Fitting an antibody to an EthD domain-containing protein

How can an antibody cover a patch of hydrophobic side chains while accommodating the glutamines and charged residues beside it? That was the problem posed by this site, built from helices and strands of an EthD domain-containing protein from leotiomyceta. Every structure and binding effect here was predicted rather than measured, and could be mistaken.

The target sequence was: MATVILQYPVGHDFDIEYYVKTHLPIADKVWGPEGLKSWEVIKLGGESPYQIYTVLKWESAAAFQKAAVSEGAKVVQDDVKNFTTAAPVLVFGEAVGAS

The starting antibody Fv was: VH: EVQLVESGGGLVKPGGSLRLSCAASGFTFSDYDMHWVRQTPEKRLEWVATILDGIDEAYFPDSVKGRFTISRDNAKNSLYLQMNSLRAEDTAVYYCARSYLDETTGFYRDMEVWGQGTTVTVSS VL: DIVMTQTPLSLSVTPGQPASISCKSSQRLLSIFGIIFLNWYLQKPGQSPQLLIYYASNRASGVPDRFSGSGSGTDFTLKISRVEAEDVGVYYCMQSVRIKKTFGGGTKVEIK

Predicted starting complex, target first:
């Protein structure tokens, strides 16, 4: 199980409603068969340099890499203009504990 | 030490067939995506085939699709390119290459290691 | 298909001076994940290509820090801060936004 965190910086418009209700469902439809297991969107507050974290759980690092270069990735990529001009900063990790 | 050694190149007439081999050593061959890339006499680099971590996941550009087949034999640490219906424009030096996925960073170093190449000449 | 255009075609550099190579793509190479699918390769005389830069700006293992890559949209640059004799060869950019890969036409770097 691999965790991908997309960190969207402040200073850009970001349509959270569209993102959660439309964009992530598109991504889930495209990448669910390719190993995307779950998604969570966190709205950050305070003086963080980031406004949104999207936490994606993937079957493996290999599944994520393959999905990122797939033809289906184009569908998800083409929808980005509908919710933000920001490019995220990628962080990759592994869960080492949870409740 | 990671090494890739290509063989099987030679002179072949148009319409002919040739099978290239790539012998791999120094890594767990079955865990890696493998590629064939060719370099034309004009020194252009052209991707010609990719085989992913499963034999059913092979990819080709339109220029060779239907004529070339890529396969791997994990027991022999070997990658193959079967080239059929060869044309003059297939004349090139053919390289095999390995990509590397760093599972700690998720970073993919595409075609990180290349072999020395084998020369294919298609001429009457 | 994504077309990769390199300039200049050749470059003659005095040792110790900087060099800069341009690569332009016909489509944006930035993915939804913030990954830029642009690599640079060097082919030294008589050798096979070797990976220099991946994801536009990450140096591959063993690549000296005088090599740097930049760019984000369709315009990418490889810089060599101080050219050395061992840097002679042909430099290629490559996109891999999807599994299908395309290379630039190459830039020959020579010492004058």
């Amino acid at each position: 199980m691999a965790t991908v965190i997309l960190q969207y910086p402040v200073g850009h418009d970001f349509d959270i409603e569209y993102y959660v209700k439309t964009h992530l469902p598109i991504a889930d439809k495209v990448w669910g068969p390719e190993g995307l297991k779950s998604w969570e969107v966190i709205k950050l507050g305070g003086e963080s340099p980031y406004q949104i974290y999207t936490v994606l759980k993937w079957e493996s690092a290999a599944a994520f890499q393959k999905a990122a270069v797939s033809e289906g990735a184009k569908v998800v990529q083409d929808d980005v203009k509908n919710f933000t001009t920001a490019a995220p900063v990628l962080v990759f990790g592994e869960a080492v504990g949870a409740s | 030490e990671v090494q890739l050694v290509e063989s099987g190149g030679g002179l072949v007439k148009p319409g002919g067939s040739l099978r290239l081999s790539c012998a791999a050593s120094g890594f767990t061959f079955s865990d890696y995506d493998m590629h064939w890339v060719r370099q034309t006499p004009e020194k252009r680099l052209e991707w010609v085939a990719t085989i992913l971590d499963g034999i059913d996941e092979a990819y080709f550009p339109d220029s060779v699709k239907g004529r070339f087949t890529i396969s791997r034999d994990n027991a022999k640490n070997s990658l193959y390119l079967q080239m059929n219906s060869l044309r003059a424009e297939d004349t090139a030096v053919y390289y095999c290459a390995r990509s590397y996925l760093d599972e700690t960073t998720g970073f993919y170093r595409d075609m990180e290691v290349w072999g020395q190449g084998t020369t294919v000449t298609v001429s009457s | 298909d994504i077309v990769m255009t390199q300039t200049p075609l050749s470059l003659s550099v005095t040792p110790g001076q900087p060099a800069s190579i341009s690569c332009k793509s016909s489509q944006r190479l930035l993915s939804i994940f913030g990954i830029i699918f642009l690599n640079w390769y060097l082919q030294k005389p008589g050798q096979s290509p070797q990976l220099l830069i991946y994801y536009a700006s990450n140096r591959a293992s063993g690549v000296p820090d005088r090599f740097s890559g930049s760019g984000s949209g369709t315009d990418f640059t490889l810089k060599i801060s101080r050219v050395e004799a061992e840097d002679v060869g042909v430099y290629y950019c490559m996109q891999s936004v999807r599994i299908k890969k395309t290379f630039g036409g190459g830039t020959k770097v020579e010492i004058k």

Numbering runs sequentially along each chain. Antibody residues are marked heavy-chain or light-chain, and the rest belong to the target. Each candidate was made from, and compared with, the reference: the best design so far, initially the starting antibody.

The first candidate carried light-chain S31R, replacing a serine that grazed Q77. Computed binding went down sharply, and no reliable complex emerged. The long, charged arginine may have been hard to fit into this part of CDR-L1.

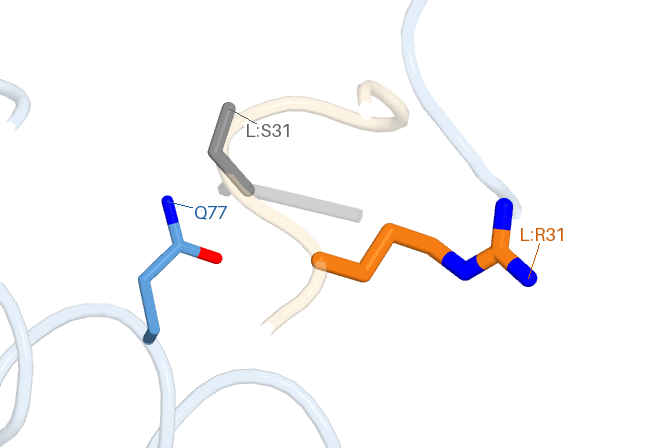
Light-chain S31R is shown near Q77, with the old side chain gray, the new one orange and the target blue. Dashes in these pictures mark polar contacts in a single prediction; some don't hold up in repeat predictions, and the text doesn't count them.

Next came heavy-chain L52V with light-chain L30T+S31T+I99E. The heavy-chain leucine had rested against K66. Light-chain L30 had brushed Q77 and A87, light-chain S31 had brushed Q77, and light-chain I99 had leaned on V69. The combination was predicted to diminish binding, and its placement was uncertain. Putting a carboxylate beside V69 was one plausible cost.

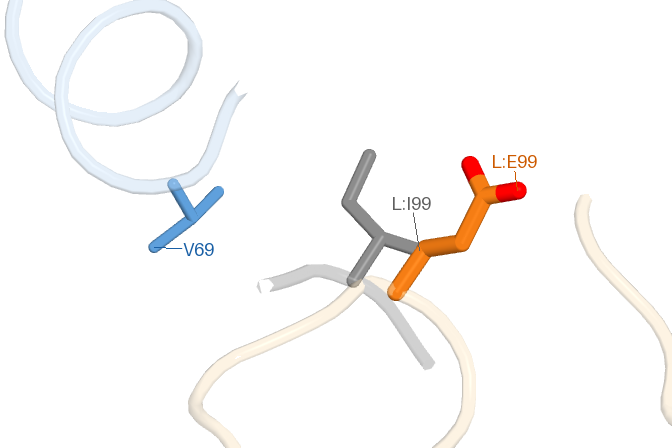
Light-chain I99E is shown beside target V69.

Heavy-chain Y108R replaced a CDR-H3 tyrosine that lay against Q65. This was predicted to be damaging. The arginine's contacts could not be assigned, but a flat ring probably covered the glutamine better than a flexible, charged chain could.

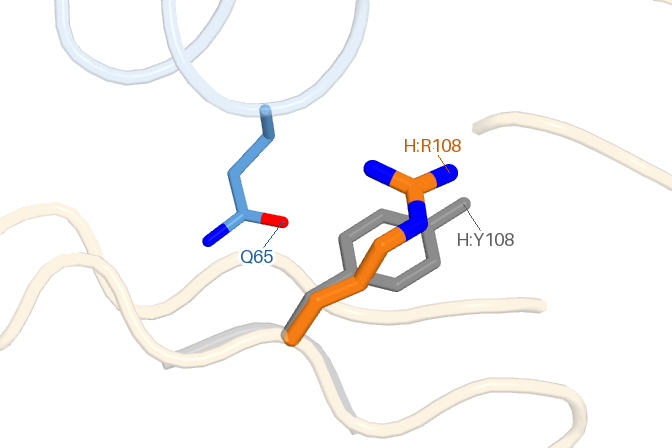
Heavy-chain Y108R is shown with target Q65.

Heavy-chain D33Y changed a CDR-H1 aspartate that had no consistent partner. It was predicted to be tolerated, with no real gain, so the reference stood. The tyrosine only skimmed A62 and K66. Heavy-chain G106 gained a backbone hydrogen bond to Q65 while light-chain I32 lost its own to Q77, perhaps an even trade.

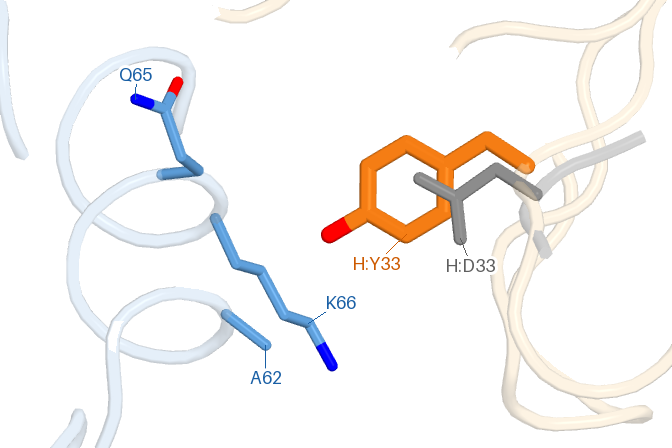
Heavy-chain D33Y is shown near target A62, Q65 and K66.

Heavy-chain E103N+G106S was then paired with light-chain F33N+R98K. Both heavy-chain residues had grazed F92, the glutamate also reaching A61. Light-chain F33 had nestled among L6, W31, F64 and A68, and light-chain R98 had stretched along V69, E71 and K74. Computed binding fell steeply, leaving no dependable arrangement. Exchanging a ring for a polar amide in a hydrophobic pocket was a likely contributor, though that change was not isolated.

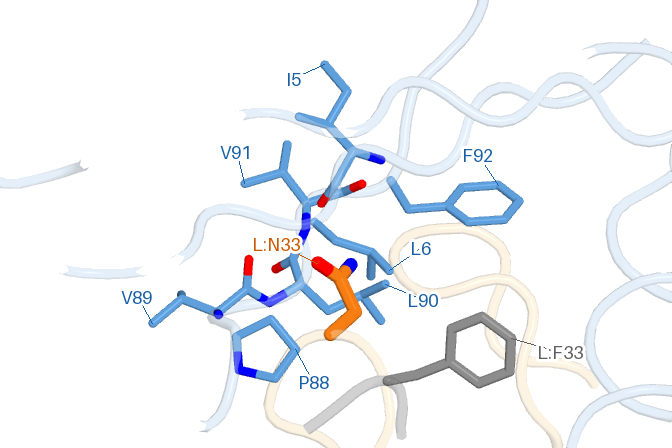
Light-chain F33N is laid onto the earlier design's pose, near target L6, P88, L90 and F92.

Heavy-chain L52W enlarged the CDR-H2 leucine that touched K66. It was predicted to boost binding, and this candidate became the reference. Tryptophan still lay against K66, whose salt bridge moved from heavy-chain E57 to heavy-chain D53, while light-chain I99 loosened from V69. The broad indole probably offered a better surface for the lysine's hydrocarbon stem and positive tip.

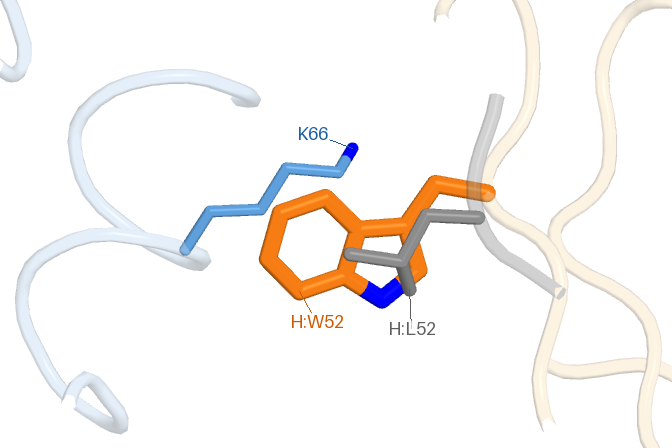
Heavy-chain L52W is shown beside target K66.

The following candidate joined heavy-chain G106F to light-chain F37P+V97E+I99V. The glycine had just reached F92. Light-chain F37 had pressed on V69, which light-chain V97 and I99 touched lightly, the valine also grazing A68. The set was predicted to be severely damaging, and no clear binding geometry remained. Proline may have distorted CDR-L1, or the new phenylalanine may have crowded CDR-H3.

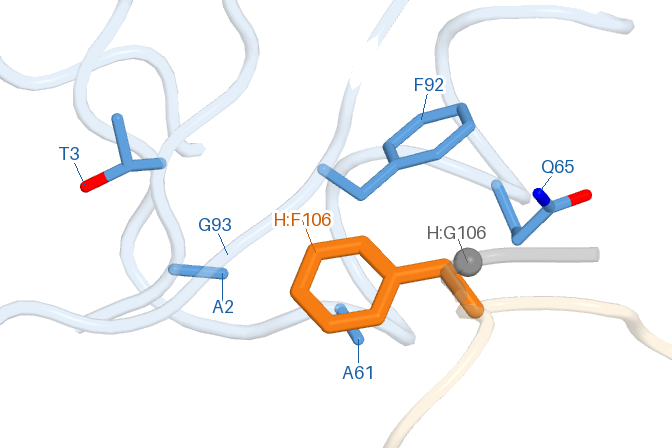
Heavy-chain G106F is shown with target residues including A61, Q65 and F92.

Light-chain F33E changed only the ring seated among L6, W31, F64 and A68. Computed binding dropped a long way. The complex could not be placed reliably, but the likely reason was that glutamate gave up aromatic packing and would have had to shed water to enter a nonpolar pocket.

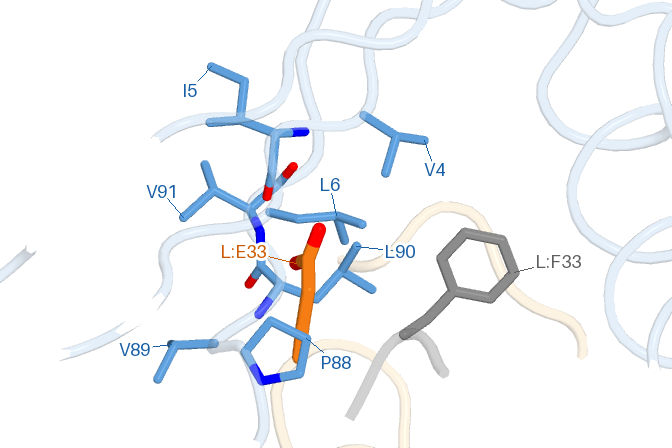
Light-chain F33E is laid onto the earlier design's pose, near target V4, L6 and L90.

Next door, light-chain I32V trimmed an isoleucine that contacted W31, V76, Q77 and V80 and made a backbone hydrogen bond to Q77. This was predicted to boost binding greatly, and it was carried forward. Valine kept the same packing partners without the hydrogen bond, and light-chain F33 now reached W58 too. Removing one carbon may have let the loop settle more comfortably.

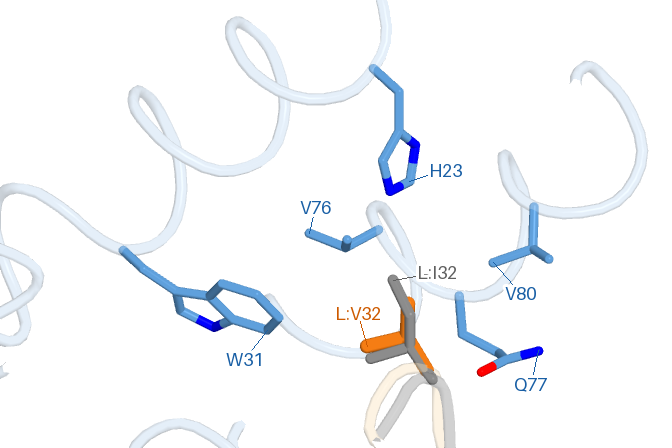
Light-chain I32V is shown among target H23, W31, V76, Q77 and V80.

Heavy-chain L101I+G106R came with light-chain I35F+I99A. In that order, the old residues had covered A61 and A62, grazed F92, rested on F64 and brushed V69. Computed binding went down heavily, with no trustworthy contacts to inspect. Added bulk from the arginine or phenylalanine might have disturbed the fit.

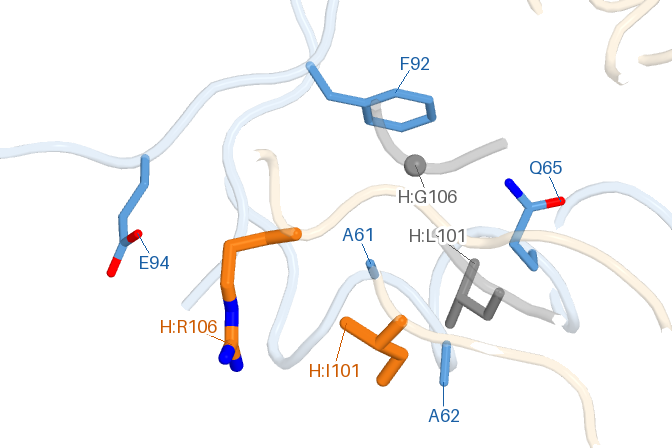
Heavy-chain L101I+G106R is shown near target A61, A62, Q65, F92 and E94.

Heavy-chain F107L altered a CDR-H3 ring with no persistent target contact. Computed binding was essentially unchanged, and the reference was retained. Leucine found no lasting partner either, which probably explained the indifference, although heavy-chain E103 now met A61 and light-chain F33 met L90.

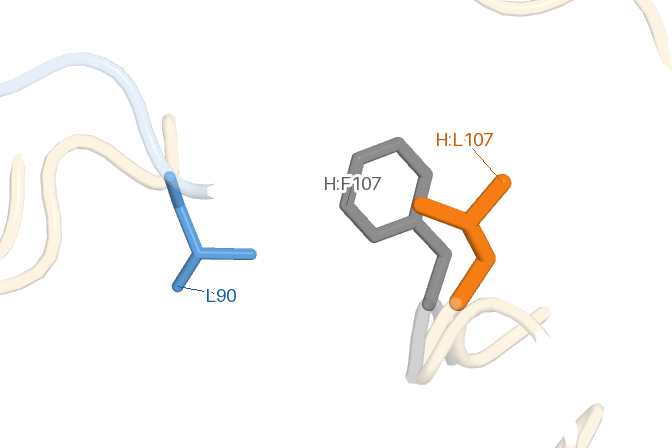
Heavy-chain F107L is shown with target L90.

Light-chain F33R replaced the phenylalanine now surrounded by L6, W31, W58, F64 and A68. It was predicted to diminish binding drastically, and the bound arrangement became uncertain. Since both charges had fared alike, the pocket apparently favored a nonpolar occupant.

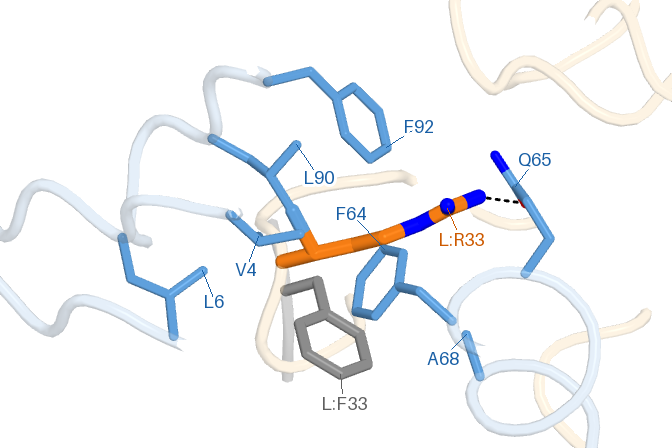
Light-chain F33R is shown with target residues including V4, L6, F64 and A68.

Heavy-chain G106E gave a side chain to the glycine that skimmed F92. Computed binding went down. Yet the glutamate lay against A61 and F92 and made a backbone hydrogen bond to Q65, and heavy-chain F107 also reached F92. These contacts did not explain the loss; partial burial of a charge or reduced backbone freedom might have outweighed them.

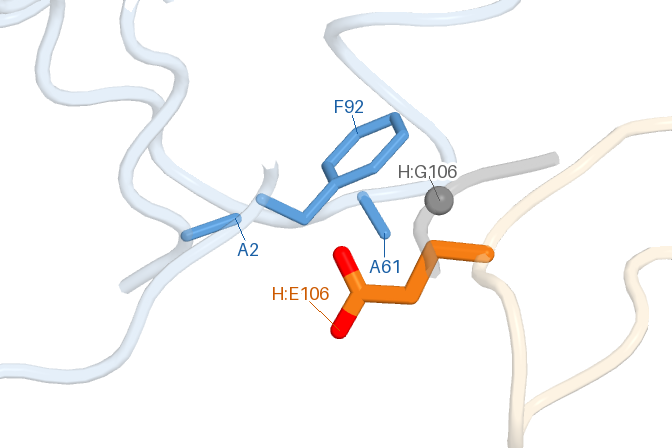
Heavy-chain G106E is shown near target A2, A61 and F92.

Heavy-chain D33M+E57D+F107L was combined with light-chain I36T. The old aspartate had grazed Q65, and the other replaced residues had no stable partners. The combination was predicted to be highly advantageous and became the reference. Heavy-chain D57 formed a salt bridge with K66, and heavy-chain L107 tucked against F64, Q65 and L90, whereas heavy-chain M33 and light-chain T36 made no sustained contact.

Elsewhere, heavy-chain W52 reached Q65, heavy-chain T105 met L90, and heavy-chain T104 hydrogen-bonded backbone to backbone with F92. Heavy-chain L101 let go of A61 and A62, and light-chain V32 of V80. CDR-H3 seemed to have shifted toward the target's strand. Because heavy-chain F107L alone had been neutral, the gain evidently needed at least one of its companions.

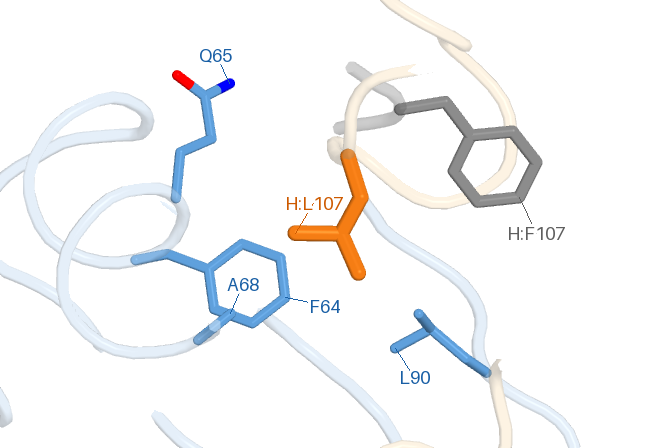
Heavy-chain F107L is shown among target F64, Q65, A68 and L90.

Heavy-chain W52I+D53P+Y108F was tried with light-chain I35T. The tryptophan had spanned Q65, K66 and V69, the aspartate had no regular partner, the tyrosine had covered Q65, and the light-chain isoleucine had touched L90. Computed binding declined sharply. Heavy-chain I52 kept only K66, heavy-chain P53 grazed A62 and Q65, heavy-chain F108 stayed on Q65, and light-chain T35 lost L90. Heavy-chain L107 also left Q65, and light-chain F33 exchanged V4 for L90. Shrinking the nonpolar side chains probably cost packing, though proline could also have strained CDR-H2.

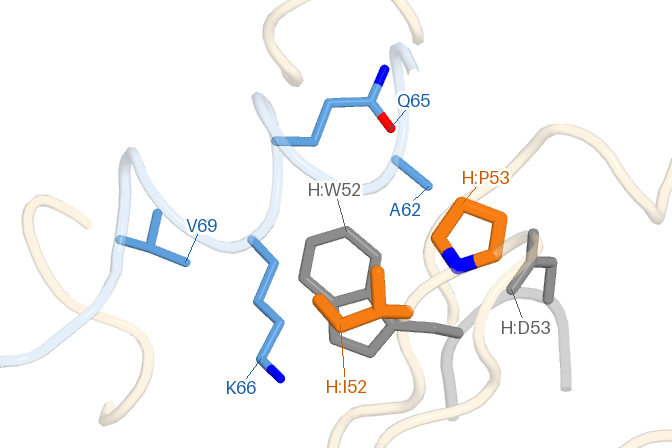
Heavy-chain W52I+D53P is shown near target A62, Q65, K66 and V69.

The best design overall therefore carried heavy-chain D33M+L52W+E57D+F107L and light-chain I32V+I36T, and its computed binding was far above that of the start.

Its sequence was: VH: EVQLVESGGGLVKPGGSLRLSCAASGFTFSDYMMHWVRQTPEKRLEWVATIWDGIDDAYFPDSVKGRFTISRDNAKNSLYLQMNSLRAEDTAVYYCARSYLDETTGLYRDMEVWGQGTTVTVSS VL: DIVMTQTPLSLSVTPGQPASISCKSSQRLLSVFGITFLNWYLQKPGQSPQLLIYYASNRASGVPDRFSGSGSGTDFTLKISRVEAEDVGVYYCMQSVRIKKTFGGGTKVEIK

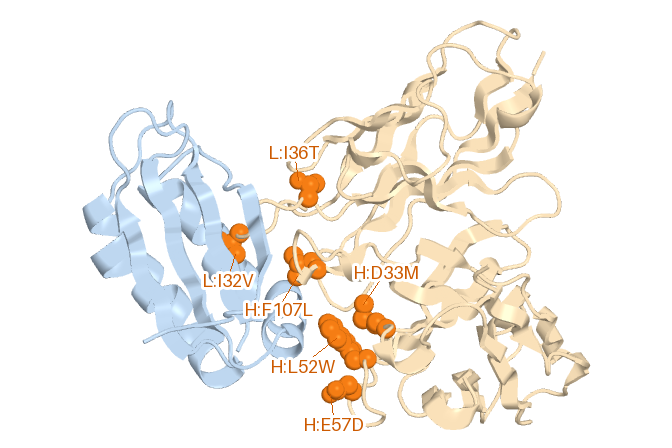
The final complex is shown with the target pale blue, the antibody pale orange and the side chains that differ from the start as orange spheres.

So what did this target want? The predictions favored a hydrophobic anchor in CDR-L1: light-chain F33 against V4, L6, W31, F64 and A68, a compact light-chain V32 against W31, V76 and Q77, and light-chain I35 on L90. Around Q65 and K66 they favored aromatic rings, heavy-chain W52 and Y108. The best model also paired heavy-chain D57 with K66, set heavy-chain L107 against F64 and L90, and bonded the CDR-H3 backbone to F92, although those features were supported only as a group. The predictions argued against charge at light-chain 33, arginine at light-chain 31 or heavy-chain 108, and replacing heavy-chain G106, where glutamate added contacts yet lowered computed binding.